The target is 3-dehydro-L-gulonate 2-dehydrogenase from Gammaproteobacteria.

Target sequence: MMDRAIELAADHGIGLVALRNANHWMCGGSYGWQAAEKGYIGICWTNSIAVMPPWGAKECRIGTNPLIVAIPSTPITMVDRANVMSMSMFSYGMLEVNRLAGRQLPVDGGFDDEGNLTKEPGVIEKNRRILPMGYWKGSGMSIVLDMIATLLSDGASVAEVTEDNSDEYGISQIFIAIEVDKLIDGPTRDAKLQRIMDYVTSAERADENQAIRLPGHEFTTLLAENRRNGITVDDSVWAKIQAL

Starting minibinder sequence: VRLPVLEASPESGDGYSFTALVSIENKNAPEGAKLLLIFYYPYGEDKTYIIVDKFDKDGKLLDEYLIEVN

In silico complex, binder last:
Amino acid sequence: MMDRAIELAADHGIGLVALRNANHWMCGGSYGWQAAEKGYIGICWTNSIAVMPPWGAKECRIGTNPLIVAIPSTPITMVDRANVMSMSMFSYGMLEVNRLAGRQLPVDGGFDDEGNLTKEPGVIEKNRRILPMGYWKGSGMSIVLDMIATLLSDGASVAEVTEDNSDEYGISQIFIAIEVDKLIDGPTRDAKLQRIMDYVTSAERADENQAIRLPGHEFTTLLAENRRNGITVDDSVWAKIQAL
Amino acid sequence: VRLPVLEASPESGDGYSFTALVSIENKNAPEGAKLLLIFYYPYGEDKTYIIVDKFDKDGKLLDEYLIEVN
């Protein structure tokens, strides 16, 4: 679907493809990455089953509705879940990791059964009261993303997918590609992006031992290395794995 | 050891991940058991995690484990 949006963008400067009755995507970042590798701004999102309470509710009625935005910088900049990738503050996967590690979340991630904010991942996993990122802001964003996907695809909303009990079949997705080279030339694009990145990363750090990071930059280096050489696993860790 | 990448995700929860699929043979696993390894790299942390989902030969989830790596 992103390939089709890119074709439209090549012809018209912008391409938008809406998909209904889609399978749940395995890795939404791949679509954004595809566009950015070809020099396009890539934007995509999907709706889902209801897995998050809207702001002010106890009951799950909205999706996390991941949104990906990829920029054709060097290295490629791509919004991760820490900003807008998922409308929840933490993914359920991150709750699981912290629970299994015996750790609290670094900040509040949801509500306990009494309605108080909590850092306890196990409590949130059990009651499903996960916190929207930015509180009412992520809740509102989830709702609007569902509305856009549903309207433009003439497909199922979060509510319809959830009430159908279809295990996340028939979801609605949006793919957008924007051809930057129809607006500015490559050297101008590169200079503008570099200036933005330099301005952000040169800010005075709150913790001198923690570099200011740009979304997606660390992943690119490791992806190339791991695809060429495989994932390195220390012998002691490998021995533990083999005994399971 | 070096394991072939099955999938890579630039956005996986609060970080990024790579997966690998491994067959195991030991006294704790039924014949034909497989492990799905999810190498998870949370943003803002130096540690990595390996989530291990153990499956029998028919794809039934038997157990899951967490290994913390420095």

All structures and outcomes here are computed predictions, and none has been confirmed by experiment.

## Variant 1: position 10

P10->E comes out ahead of the starting sequence in the prediction. The proline, in binder strand 2, lies against target G29, M78 and F219. Glutamate keeps the F219 contact and hydrogen-bonds to the backbone of target G216, while its own backbone bonds to target R81. Proline has neither a backbone NH nor a polar side chain, so the new hydrogen bonding plausibly explains the gain. This variant becomes the parent sequence.

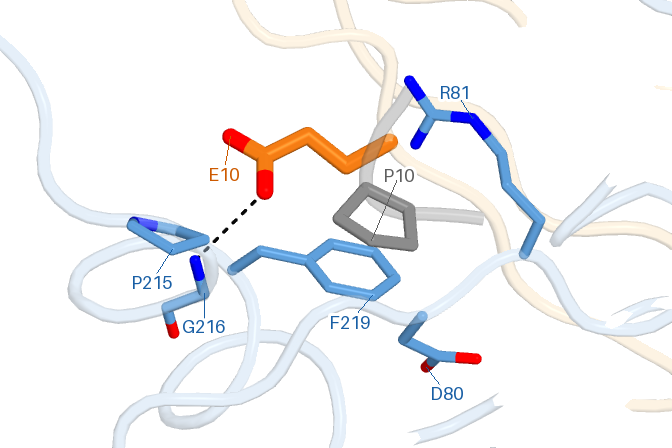
P10->E near target R81, G216 and F219, with the old binder overlaid on the new pose (old side chain gray, new orange, target residues blue). Dashes in these pictures mark polar contacts in a single prediction; the text counts only contacts that most of the models share.

## Variant 2: positions 7, 12 and 35

Together, E7->D, S12->D and L35->M come out ahead. Binder position 7 trades target A82 and N83 for contact with M26, a hydrogen bond to the C27 backbone and a salt bridge with R81. Loop position 12 stays peripheral, and position 35 moves from target I241 to L244. The salt bridge may help, though its effect is not isolated. All three mutations join the parent sequence.

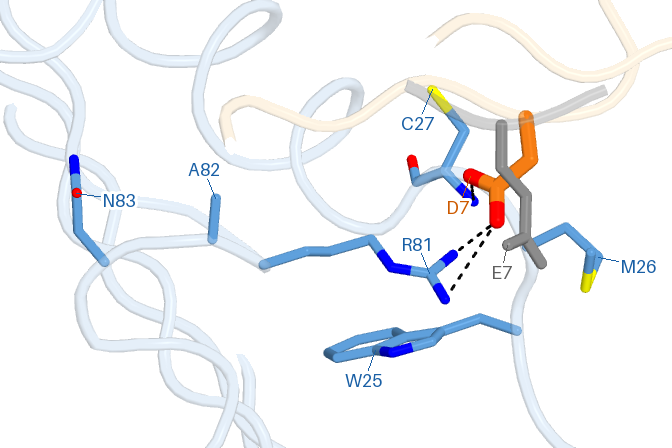
E7->D with target M26, C27, R81 and N83.

## Variant 3: positions 5, 9, 53 and 66

V5->A, S9->Q, D53->S and L66->G leave the design far behind in the prediction. Alanine loses target N226, glutamine loses the hydrogen bond to the target A82 backbone, and glycine gives up leucine's packing on target L100 and A101. Serine removes an acidic neighbor of target E96, but lost packing, and a flexible glycine within a strand, probably outweigh that relief. The parent sequence stays.

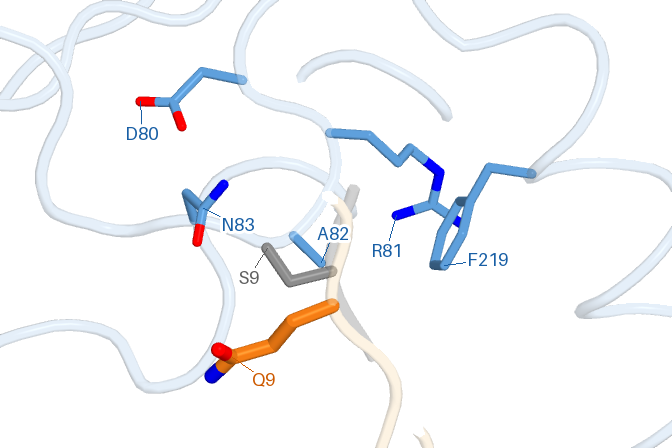
S9->Q near target R81, A82 and N83.

## Variant 4: positions 9, 45 and 65

The combination of S9->F, E45->D and Y65->F comes out behind. Binder F9 rests on target A82 without serine's hydrogen bond. D45 preserves the salt bridge with target R103, and F65 still meets target L244. The missing hydrogen bond is the visible difference, but it need not be the cause.

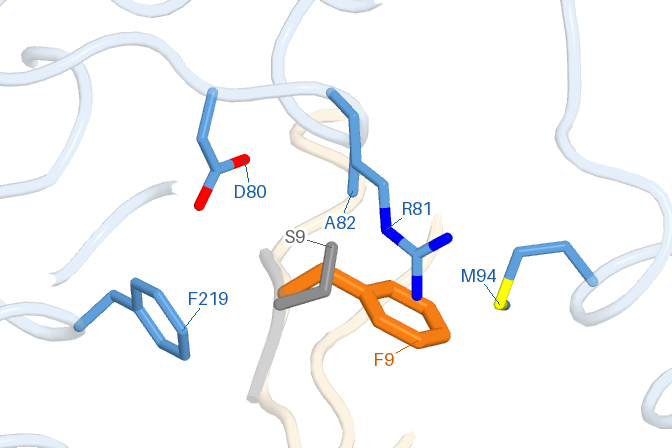
S9->F with target A82, M94 and F219.

## Variant 5: positions 1, 9, 50 and 53

With V1->W, S9->R, I50->Y and D53->N, the design falls behind. Tryptophan keeps the backbone pairing with target V233 and the contact with W238, but no longer packs on V233. Binder R9 loses the hydrogen bond to target A82. Y50 gains target V237 and N53 removes the like charge near target E96, apparently without compensating.

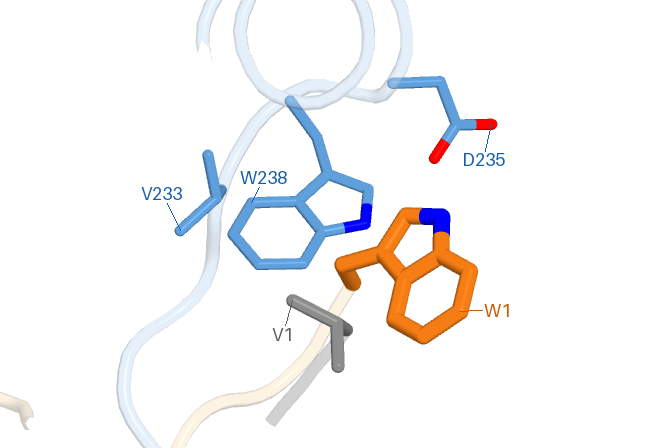
V1->W beside target V233, D235 and W238.

## Variant 6: positions 9, 17, 53 and 65

S9->F, S17->T, D53->R and Y65->F put the design ahead in the prediction. Binder F9 now leaves target A82 for M94, threonine reaches target V97, and F65 stays on target L244. Arginine turns the repulsion with target E96 into a salt bridge, although it sits near target R99. Binder E10 and D12 also engage target R213.

S9->F and Y65->F were both in variant 4, so the difference probably involves T17, R53 or retaining E45. All four mutations enter the parent sequence.

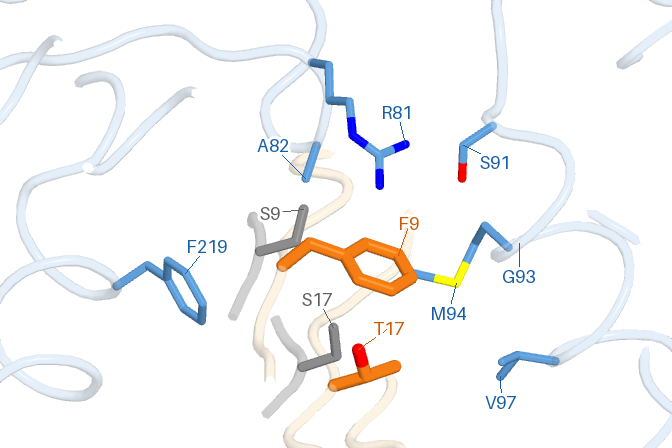
S9->F and S17->T with target A82, M94 and V97.

## Variant 7: positions 7, 9, 64 and 65

Against this new parent sequence, D7->E, F9->D, E64->V and F65->Y come out behind. Binder position 7 no longer has a stable contact with either side chain. D9 exchanges packing on target M94 for hydrogen bonds to N83 and S91, V64 gains target L100, and Y65 keeps L244. Binder Y40 also loses target M94, suggesting that covering this methionine matters.

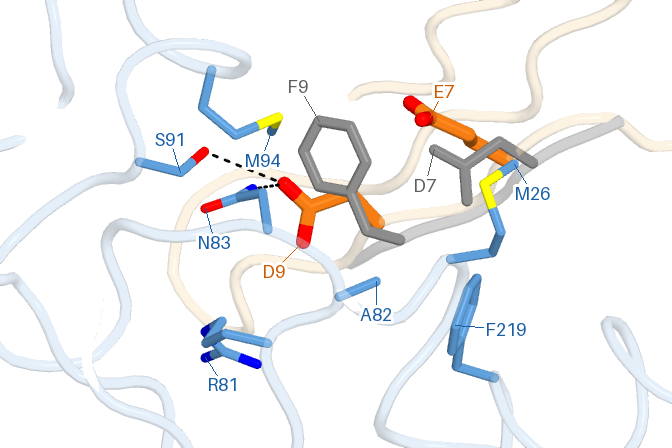
F9->D and D7->E near target N83, S91 and M94.

## Variant 8: positions 11, 40, 42 and 65

E11->M, Y40->M, P42->G and F65->Y come out far behind. Binder Y40 lies across target M94, V97, A101 and R103, hydrogen-bonding to N98 and R103. Methionine retains only V97. Position 11 loses target F90 and M94, glycine loses target R103, and Y65 keeps L244. The binder shifts, plausibly because so much of its hold around this target helix is gone.

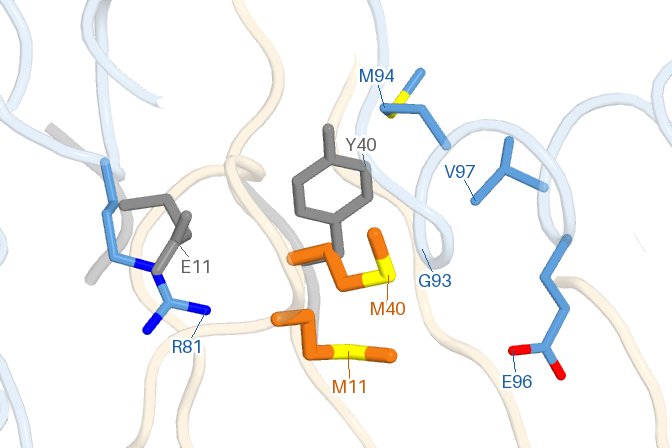
Y40->M and E11->M near target M94 and V97, with the old binder overlaid on the new pose.

## Variant 9: position 64

On its own, E64->R falls behind in the prediction. The glutamate, in binder strand 6, only grazes target L100. Arginine brings positive charge close to target R99, which already has binder R53 nearby, so repulsion is a likely cause. Binder K54 also loses its packing on target L244.

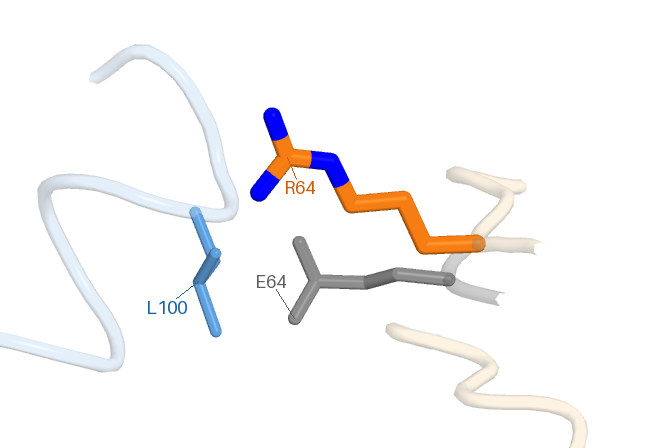
E64->R beside target L100.

## Variant 10: position 18

The single mutation F18->Y puts the design far behind. The phenylalanine, in binder strand 3, nestles among target F219, L222, L223, N226 and I231. Tyrosine hydrogen-bonds to target N226 and the L223 backbone but loses L222. This largely hydrophobic site seems to accommodate a hydroxyl poorly: new hydrogen bonds need not repay the cost of taking a polar group out of water.

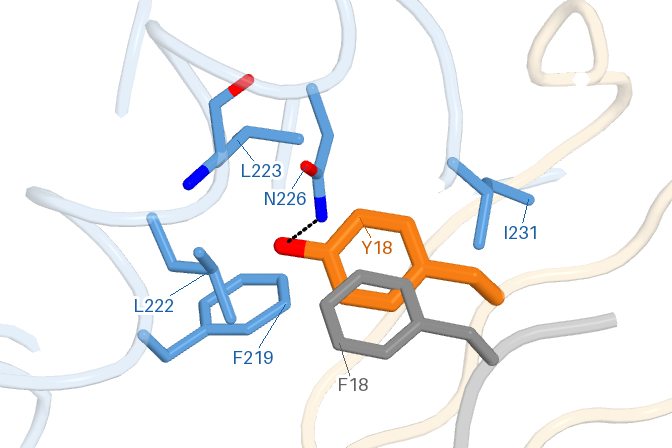
F18->Y among target F219, L222, L223, N226 and I231.

## Variant 11: positions 2, 3, 26 and 28

R2->Y, L3->R, N26->E and N28->T send the design far behind. In the parent sequence, binder V1 and L3 pair with the backbone of target V233 and I231 and pack on V233 and W238. Now Y2 takes over V1's role and R3 meets target T232, so the strand slips out of register. The binder loop at 26 and 28 also loses its hydrogen bonds to the backbone of target Q242 and A243. Either disruption could be costly.

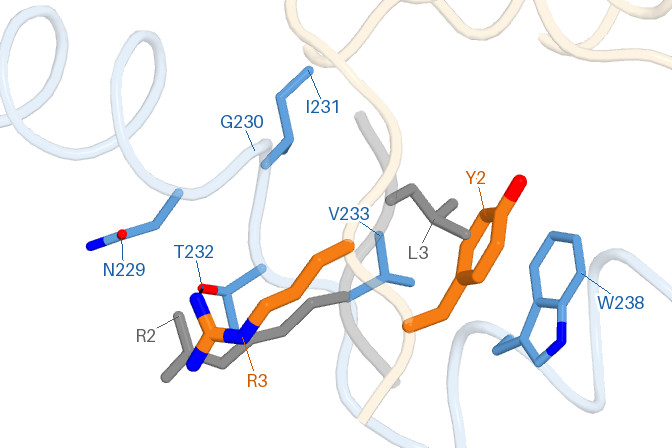
R2->Y and L3->R along target I231, T232, V233 and W238.

## Variant 12: positions 5, 8, 12 and 64

The prediction places V5->I, A8->L, D12->M and E64->L far behind. The leucines add packing on target F219, L223 and L100, while isoleucine loses target R227. Methionine forfeits both the salt bridge and the backbone hydrogen bond that binder D12 makes with target R213. The added hydrophobic contact does not appear to make up for the losses.

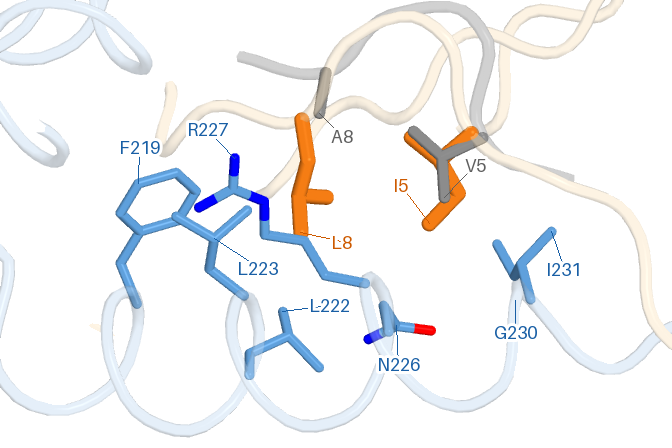
V5->I and A8->L with target F219, L223, N226, R227 and I231.

## Variant 13: position 11

E11->F alone comes out far behind. The glutamate lies against target F90 and M94, whereas phenylalanine meets G93 and M94. Binder D12 lets go of target R213, and binder T17 of target V97. The bulky ring probably displaces the neighboring loop, spreading its cost beyond its own contacts.

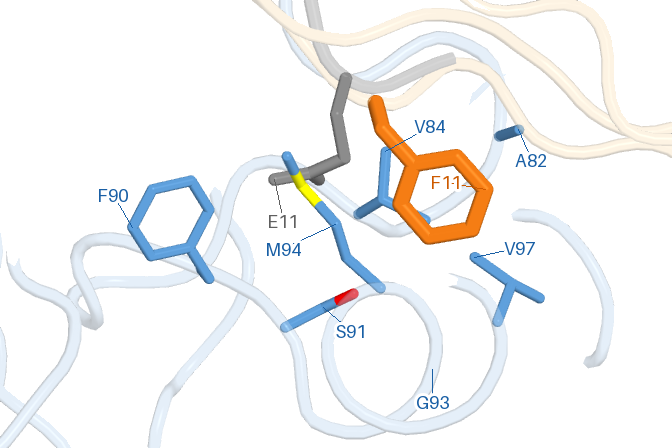
E11->F near target F90, G93 and M94.

## Variant 14: positions 16, 42 and 49

Y16->M, P42->Y and Y49->F leave the design well behind, by a large margin. Binder M16 keeps target F219 and L222, Y42 keeps target R103, and F49 keeps target A101 but loses R103. These modest local changes hardly explain the drop. Indirect losses may matter more, as binder D12 parts from target R213 and binder D14 from target N98.

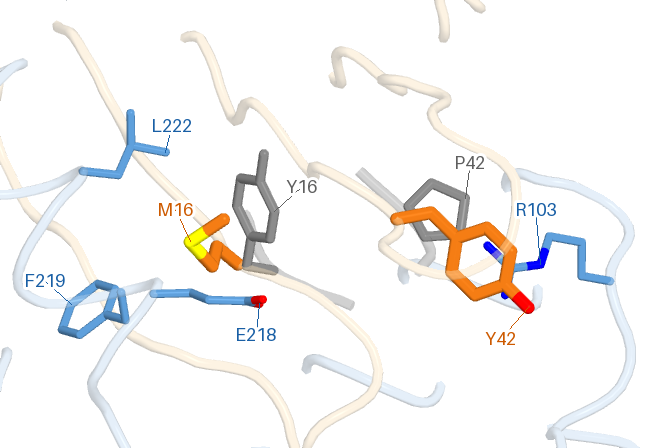
Y16->M and P42->Y with target R103, F219 and L222.

## Variant 15: positions 9, 11 and 66

With F9->I, E11->K and L66->M, the design comes out far behind. Binder positions 9 and 11 both withdraw from target M94, and 11 also leaves F90, while M66 holds target A101. Uncovering M94 is a plausible cause, and lysine may be unwelcome near target R81.

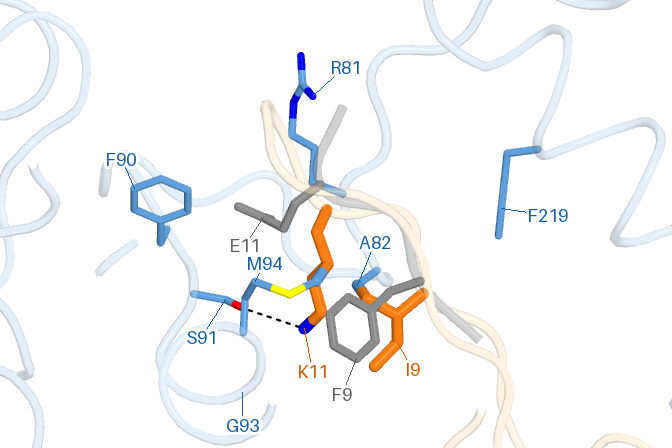
E11->K and F9->I near target R81, F90 and M94.

## Variant 16: positions 2, 10 and 18

R2->I, E10->R and F18->S drop the design far behind in the prediction. Isoleucine loses hydrogen bonds to target N229 and T232. Reversing the charge at binder position 10 removes the salt bridge with target R213. Serine bonds to target N226 and still touches I231, but is too small to cover F219, L222 and L223. The binder shifts, consistent with several anchors failing together.

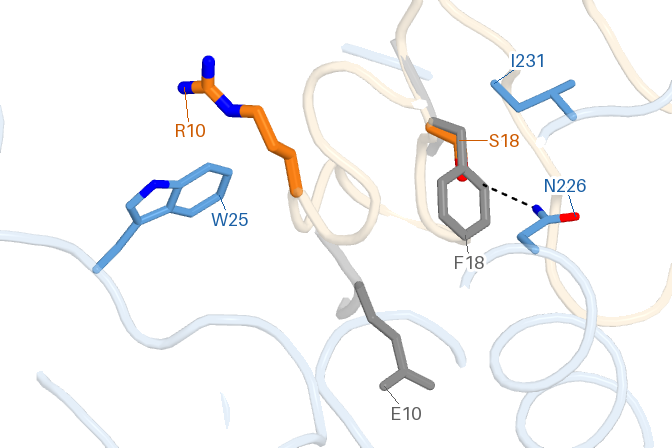
F18->S and E10->R with target W25, N226 and I231, the old binder overlaid on the new pose.

## Variant 17: positions 4, 12, 19 and 64

P4->S, D12->V, T19->E and E64->M come out far behind. Binder positions 4, 19 and 64 have at most glancing contacts before and after. The clearest change is that valine loses aspartate's bonds to target R213. This echoes variant 12, though neither variant isolates position 12.

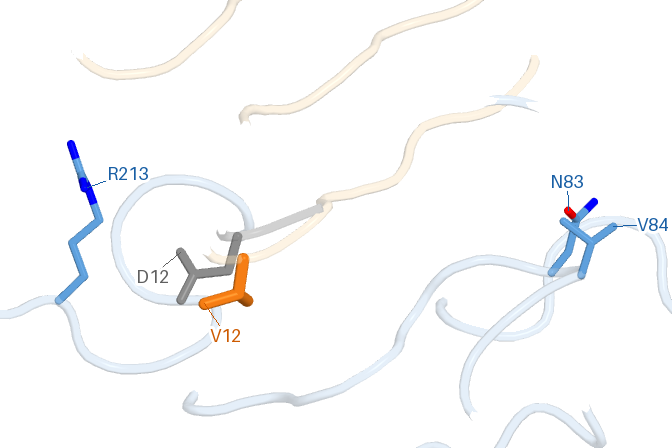
D12->V with target N83, V84 and R213.

## Variant 18: positions 6, 14 and 50

L6->E, D14->N and I50->V put the design behind. Binder position 6 has no lasting contact either way. N14 keeps target M94 and gains F90, but loses P106 and the hydrogen bond to N98. The shorter valine retreats from target I241. Binder D12 again releases target R213, so several losses may contribute.

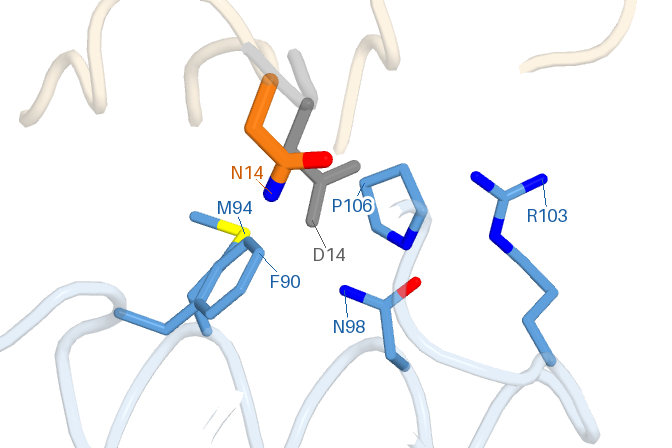
D14->N near target F90, M94, N98 and P106.

## The final design

Variant 6 is the best overall and comes out far ahead of the start in the prediction, with a confidently modelled interface. It carries E7->D, S9->F, P10->E, S12->D, S17->T, L35->M, D53->R and Y65->F.

Final sequence: VRLPVLDAFEEDGDGYTFTALVSIENKNAPEGAKMLLIFYYPYGEDKTYIIVRKFDKDGKLLDEFLIEVN

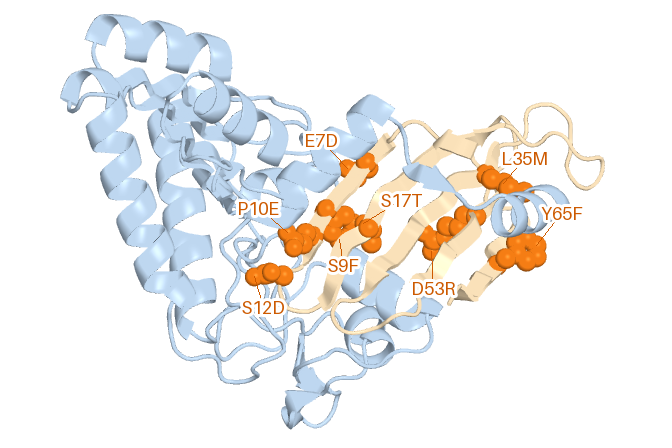
The final complex, with the target pale blue, the binder pale orange and side chains that differ from the start as orange spheres.

## What this target wants

The predictions favor hydrophobic anchors with well-placed charges around them. Binder V1 and L3 pair with the target strand at I231 to V233, and F18 supplies a nonpolar ring for the site around target L222 and L223. Binder F9, E11, T17 and Y40 cover target M94 and V97, with D14 and Y40 hydrogen-bonding to target N98. Nonpolar side chains at binder positions 35, 37, 50, 52 and 65 meet target I241 and L244.

The favored charges are binder E10 and D12 facing target R213, binder E45 facing target R103, and binder R53 facing target E96, although most of these are never tested alone.

The single mutations give the clearest warnings: avoid a hydroxyl on the ring at binder position 18, a bulky aromatic at 11 and a positive charge at 64. The combined mutations also argue against shifting the first strand's register, stripping side chains from the face covering target M94 to R103, or replacing D12 with a hydrophobic residue.